# Fitting a minibinder to an ArsR/SmtB family transcription factor

The binder covered a patch of helices and loops on a bacterial transcription factor of the ArsR/SmtB family. This surface mixed cysteine, leucine, methionine and alanine with charged arginine and glutamate side chains. All structures and outcomes were computed rather than measured, so every effect on binding is a prediction.

Target sequence: MAEQFKALGNKHRLALFMRLSACCPPGTSCSTEEAVRLCIGQLGEGLDISPSTLSHHIKELNRAGLVQMARRGKQVDCWVDPRTLERLSTFFGEFLNP

Starting binder, 87 residues: QPPFYELDGKRFRARVTFLRSGESAEFDVSVKEGFLLLKKKLYDGRTVEIVRRLPSPLEPGQEIELYAFVDDRPRKARVTILEELPQ

This is the structural model for those sequences.
């Protein structure tokens, strides 16, 4: 749990995660290159963040279990991990439905 | 072979319905590299943006629930594809 909050506790990583979640939700997948270029590239331009920094943030989200990554040939695919989202949702939901 | 490249450049008329408010509007959306794309500045200065990986080719009548961004804030929406537009 603390790893997910630490990963999302950076405003740029949080914004990237929201964009990636909208762009490549569970049930779909994107290559890391597509995610950086198409899903979050404009965010990086507005914040003066390089594509390599955006890719690093995706890897940080993967390390925390928020994003899954898998090699497919010469590409690396990424997608939001529904299991991690379910655990976070359940955690907060228990305080709302006592 | 890159997926969905034969769909690049196709455009559609679509209705975007925001699920919480029930508000809706029609926009021209496009497909590029298998992504559904919209970026439109409204007359009141707000920007509506959609970037969404498609799981299959897009057809009239299809409905897609997704997050659209209104000034960088995500809003849950339903996109209804109405008709394909000529180039």
């Amino acid at each position: 749990m603390a790893e997910q909050f630490k990963a999302l506790g950076n405003k740029h990583r949080l914004a990237l995660f929201m964009r990636l979640s909208a762009c490549c939700p569970p049930g779909t997948s994107c290559s890391t290159e597509e995610a950086v270029r198409l899903c979050i590239g404009q965010l990086g331009e507005g914040l003066d963040i390089s594509p390599s920094t955006l890719s690093h943030h995706i890897k940080e989200l993967n390390r925390a279990g928020l994003v899954q990554m898998a090699r497919r040939g010469k590409q690396v695919d990424c997608w939001v991990d529904p299991r991690t989202l379910e655990r976070l949702s359940t955690f907060f939901g228990e305080f709302l439905n006592p | 072979q890159p997926p969905f490249y034969e769909l690049d450049g196709k455009r559609f008329r679509a209705r975007v319905t925001f699920l919480r408010s029930g508000e809706s509007a029609e926009f021209d959306v496009s497909v590029k590299e298998g992504f559904l794309l919209l970026k439109k500045k409204l007359y009141d200065g707000r920007t509506v943006e959609i970037v969404r990986r498609l799981p299959s080719p897009l057809e009239p009548g299809q409905e897609i629930e997704l997050y659209a961004f209104v000034d960088d804030r995500p809003r849950k929406a339903r996109v209804t594809i109405l008709e394909e537009l000529p180039q």

The binder met the target mainly through its strands. Its F35 and V51 lay against target C23 and C39, its F69 covered target M18, R19 and A22, and its E49 and D72 both formed salt bridges with target R19.

## Round 1: E33F+R52Q

The E33F+R52Q binder was predicted to bind far more weakly than the starting design, which remained the running best. Binder E33 had paired with target R37 and rested on L38, while binder R52 had leaned on target P25. Phenylalanine could not keep the salt bridge, but the variant had no reliable placement, and neither replacement could be blamed alone.

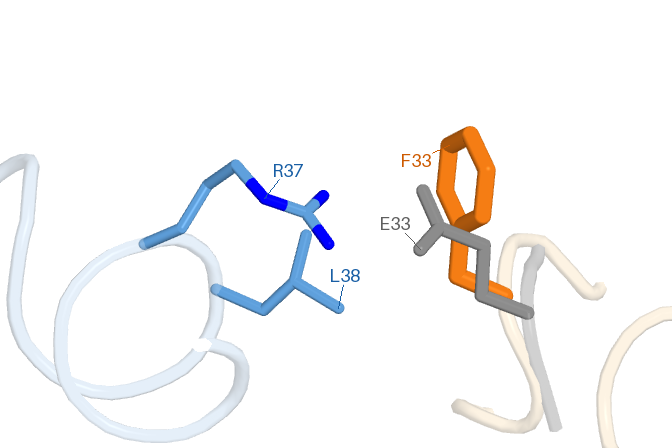
E33F, overlaid on the earlier pose near target R37 and L38, with the old side chain gray, the new one orange and target residues blue. Only one of the repeated predictions is pictured each time, with dashes for its possible hydrogen bonds; the text counts only contacts that most of the models share.

## Round 2: F35S

The predicted affinity conferred by F35S fell far below that of the running best. From strand 3, binder F35 had contacted target C23, C30, E34, L38 and C39. With serine, no convincing complex emerged, probably because so small and polar a side chain left this largely nonpolar patch uncovered.

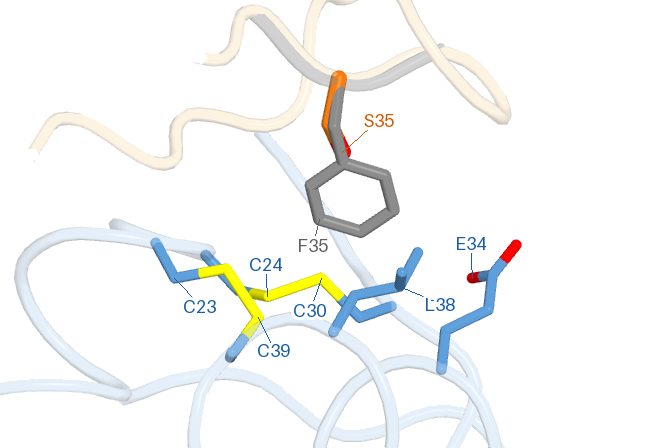
F35S, overlaid on the earlier pose among target C23, C30, E34, L38 and C39.

## Round 3: K39R+V51A

The binder bearing K39R+V51A was expected to engage the target far less tightly than the running best. Binder K39, on strand 3, had hydrogen-bonded to target Q42, and binder V51, on strand 4, had touched target C23 and C39. Alanine may have left a gap, or arginine may have fitted poorly; the modelled complex was too uncertain to tell.

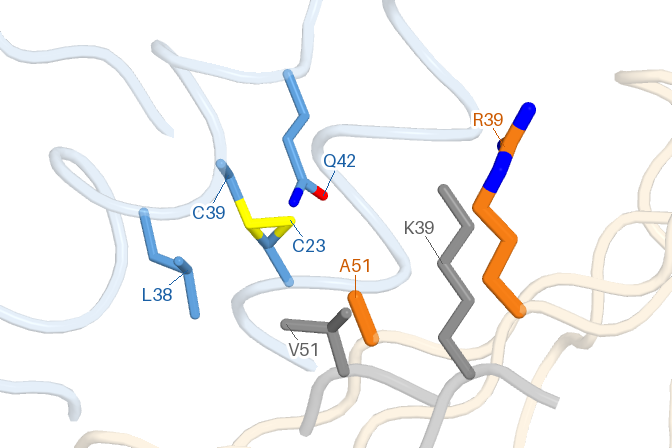
K39R+V51A with target C23, L38, C39 and Q42.

## Round 4: E49N

E49N was a predicted improvement and was carried forward. On strand 4, binder E49 had formed a salt bridge with target R19. The shorter, neutral asparagine instead hydrogen-bonded to the backbone of target Q42 and rested against L43.

Its neighbours adjusted too. Binder V51 gained contact with target L38 and Q42, and binder F69 reached target L43, while binder D72 now met target E45. Together, these changes suggested that closer packing outweighed the lost charge pairing.

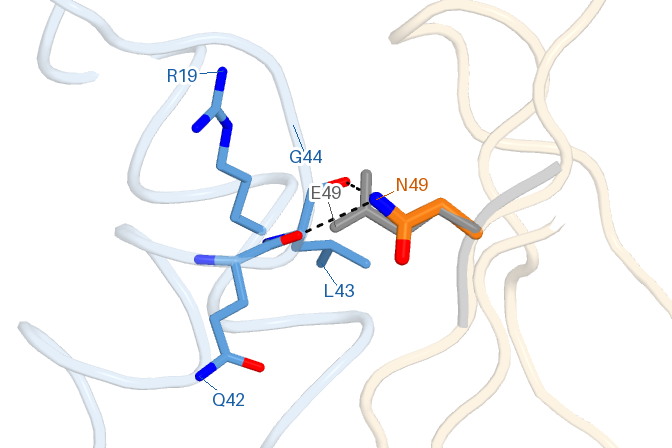
E49N with target R19, Q42, L43 and G44.

## Round 5: F35I+R53M

F35I+R53M greatly weakened predicted binding relative to the running best. Binder R53, on strand 4, had shared a backbone hydrogen bond with target C23. It had also touched target T28, bonded to the S29 backbone and paired with E34. Methionine lacked the charge for that pairing, and isoleucine lacked the broad ring of binder F35. Either loss could explain the absence of a credible complex.

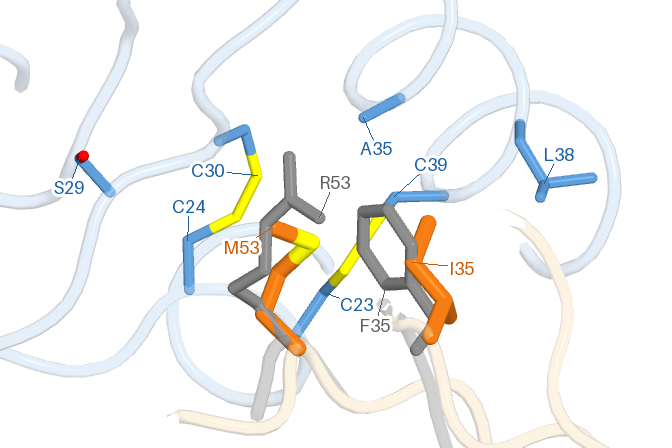
F35I+R53M with target C23, S29, C30, L38 and C39.

## Round 6: E33T

The E33T binder was computed to bind about as strongly as the running best, and the replacement was not kept. Binder E33, in a loop, had paired with target R37 but also sat near the negative charge of target E34. Threonine only grazed target E34 and L38, and binder F35 lost contact with target C39. Relief from repulsion may have balanced these losses.

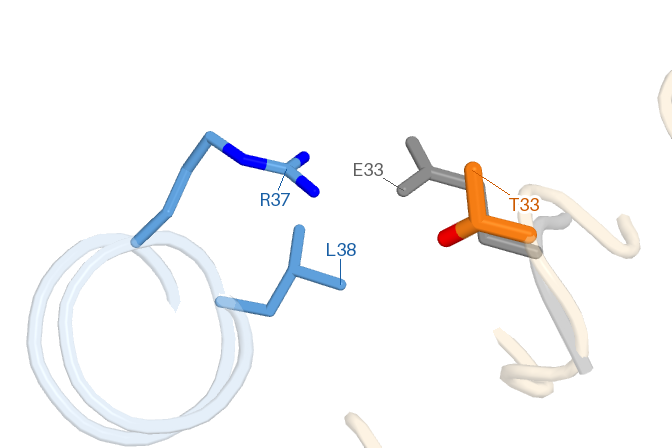
E33T with target R37 and L38.

## Round 7: K39L+V51I

The modelled affinity with K39L+V51I trailed that of the running best by a wide margin. Binder K39 had only brushed target Q42 by this stage, whereas binder V51 was nestled among target C23, L38, Q42 and L43. The larger isoleucine may have crowded that site, although the variant could not be placed reliably and the loss of lysine may also have mattered.

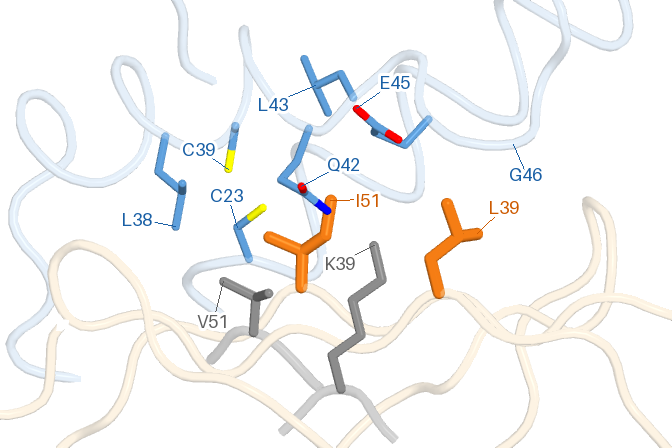
K39L+V51I with target C23, L38, Q42 and L43.

## Round 8: F35N+D72T

The binder bearing F35N+D72T was predicted to hold the target much less tightly than the running best. Asparagine put a polar amide where the binder's ring had covered target cysteines and L38. Threonine displaced the binder's loop residue D72, which had lain against target E45 and bonded to its backbone. The new contacts were uncertain, but the result was consistent with the cost of losing the ring in round 2.

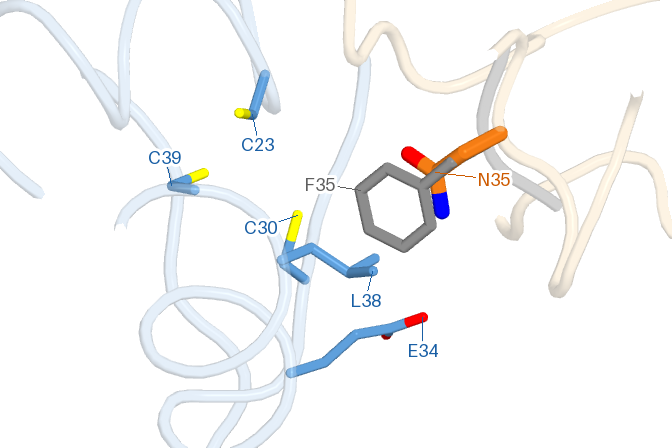
F35N with target C23, C30, E34, L38 and C39.

## Round 9: R52I+D72Y

R52I+D72Y was, by prediction, a large setback. Binder R52, on strand 4, had rested on target P25, and binder D72 had bonded to the target E45 backbone. A branched isoleucine or a bulky tyrosine may have suited these target loops poorly, but no dependable structure showed which.

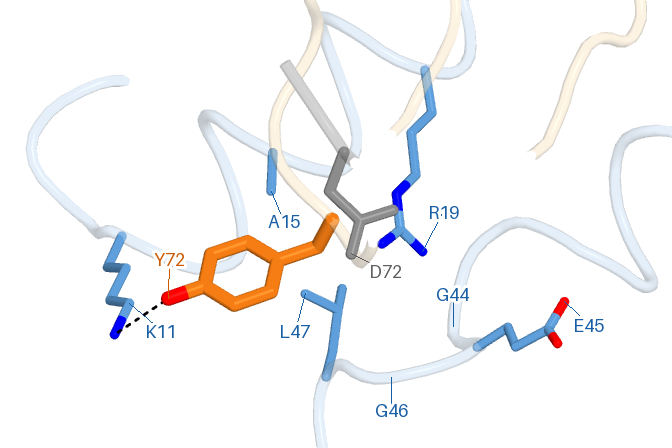
D72Y with target R19, G44, E45 and G46.

## Round 10: F69K+P74V

F69K+P74V sharply reduced computed binding compared with the running best. Binder F69, on strand 5, had spanned target M18, R19, A22 and L43, while binder P74, on strand 6, had touched target M18. Lysine may have been repelled by target R19, and valine may have loosened a backbone that proline had restrained. The bound arrangement remained unresolved.

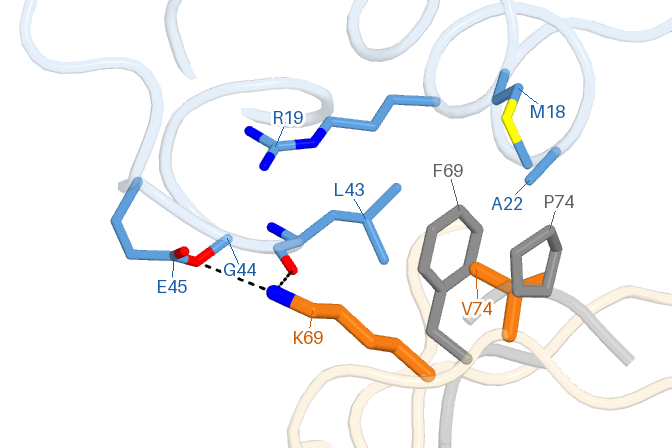
F69K+P74V with target M18, R19, A22 and L43.

## Round 11: F35K+N49Y

The F35K+N49Y binder was expected to bind far more weakly than the running best. Lysine brought a charge to the position facing target C23, C30, L38 and C39. Tyrosine added bulk where the compact binder N49 had met the target Q42 backbone and L43. Either mismatch might explain why no trustworthy pose was found.

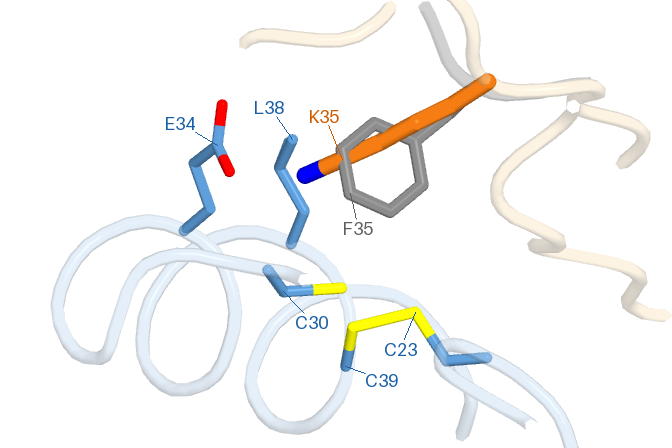
F35K, overlaid on the earlier pose among target C23, C30, E34, L38 and C39.

## Round 12: P55H+D72K

The computed affinity conferred by P55H+D72K lagged far behind that of the running best. At binder loop position 55, histidine touched target T28 as proline had. Binder K72, however, lost the hydrogen bond to the target E45 backbone and merely skimmed target R19, E45 and G46. The contacts pointed toward the charge reversal, though it was not tested alone.

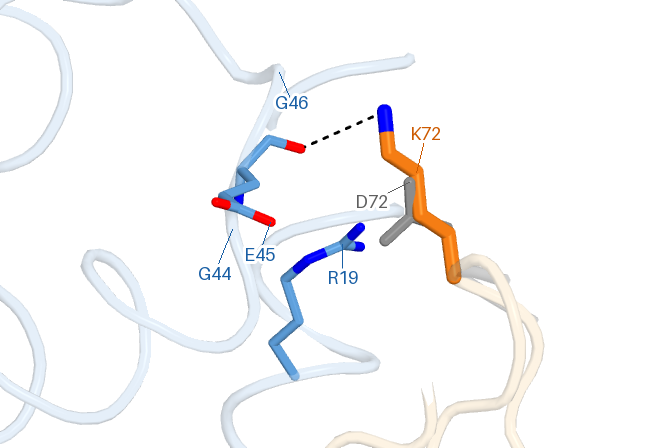
D72K with target R19, G44, E45 and G46.

## Round 13: V51S+D72K

The binder bearing V51S+D72K was modelled as engaging the target far less tightly than the running best. Besides repeating the charge reversal, it put a hydroxyl where valine had fitted against target C23, L38, Q42 and L43. Unlike the previous variant, it had no reliable pose, hinting that serine carried a cost of its own.

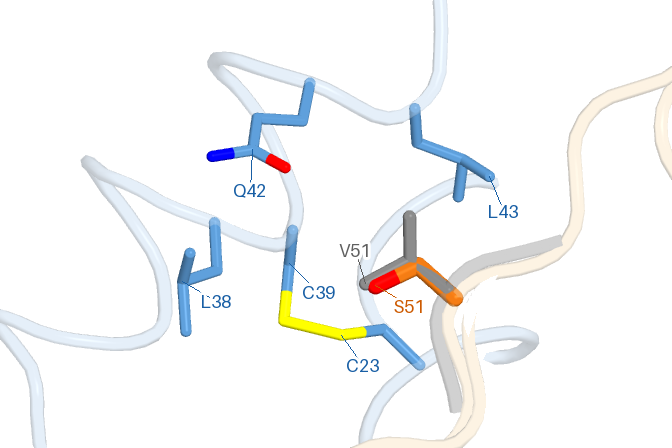
V51S, overlaid on the earlier pose among target C23, L38, C39, Q42 and L43.

## Round 14: F69I

F69I was a predicted setback. Isoleucine kept the contact with target L43 but lost those with M18, R19 and A22, and binder D72 no longer lay against target E45. Hydrophobicity alone seemed insufficient here, since bridging these two stretches of the target apparently required the reach of a ring.

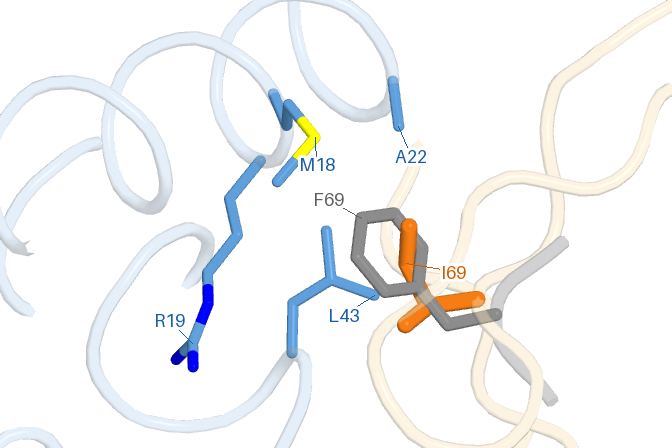
F69I with target M18, R19, A22 and L43.

## Round 15: P55Q+F69Y

P55Q+F69Y strengthened predicted binding, and both replacements joined the running best. Binder Q55 touched target T28, as proline had. Binder Y69 stayed against target R19 and L43, and exchanged packing on M18 and A22 for hydrogen bonds to the backbone of target M18 and R19. A ring tipped with a hydroxyl offered a plausible explanation, but a contribution from glutamine could not be excluded.

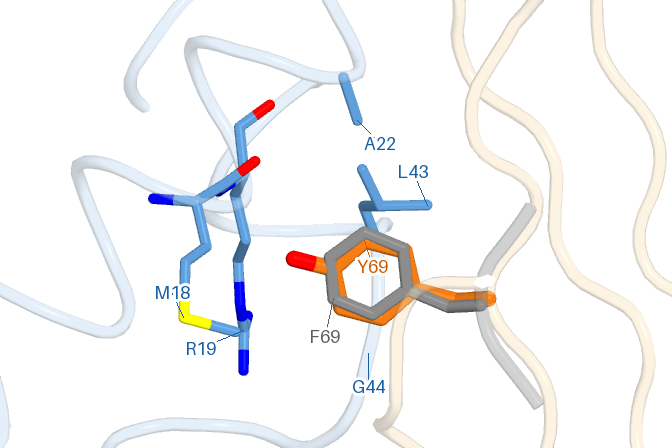
F69Y with target M18, R19, A22, L43 and G44.

## Round 16: L54E

The L54E binder was predicted to bind much more weakly than the running best. Binder L54, in a loop, had scarcely reached target T28, and the variant could not be positioned with confidence. The interface contacts did not explain so large an effect.

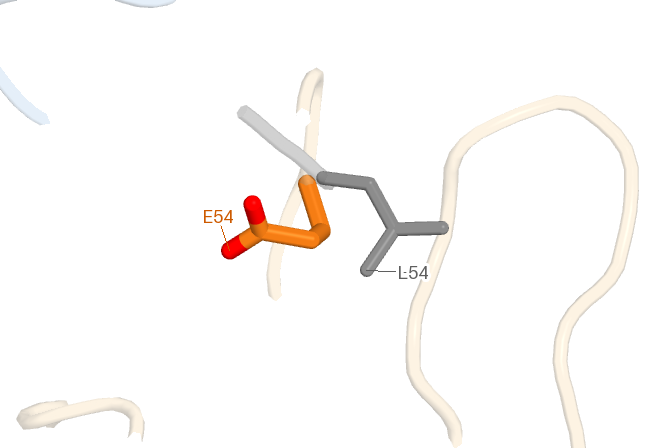
L54E, overlaid on the earlier pose, with no target residue near enough to be drawn.

## What this target wants from a binder

The best design overall carried E49N+P55Q+F69Y. It was predicted to bind far better than the starting design, through a confidently modelled interface.

Final binder: QPPFYELDGKRFRARVTFLRSGESAEFDVSVKEGFLLLKKKLYDGRTVNIVRRLQSPLEPGQEIELYAYVDDRPRKARVTILEELPQ

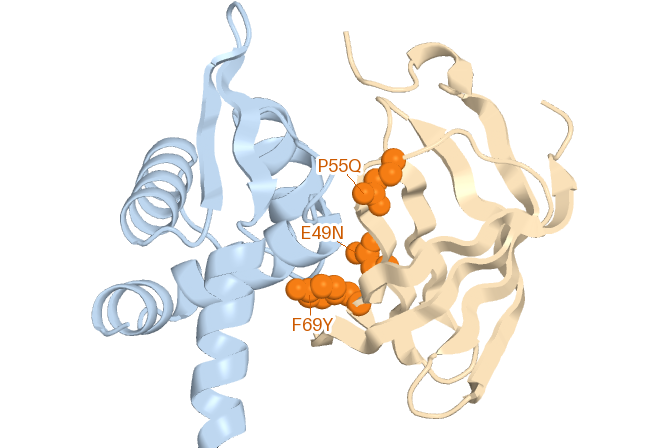
The final complex, with the target pale blue, the binder pale orange and the side chains changed by E49N+P55Q+F69Y as orange spheres.

The predictions favored a nonpolar centre, with phenylalanine at binder position 35 over the target's cysteines and L38, and a compact valine at position 51. Around it, they favored side chains that bonded to the target's backbone: asparagine at binder position 49 and, in company with Q55, tyrosine at 69. Binder R53 and D72 supplied further hydrogen bonds and, in the final model, salt bridges to target E34 and R19 respectively. Binder position 33 accepted either glutamate or threonine.

The clearest choices to avoid in the binder were serine at 35, isoleucine at 69 and glutamate at 54, each unfavorable alone. Every variant altering binder V51, R53 or D72 also fared far worse, though always alongside a second replacement, so the case for preserving those residues was less direct.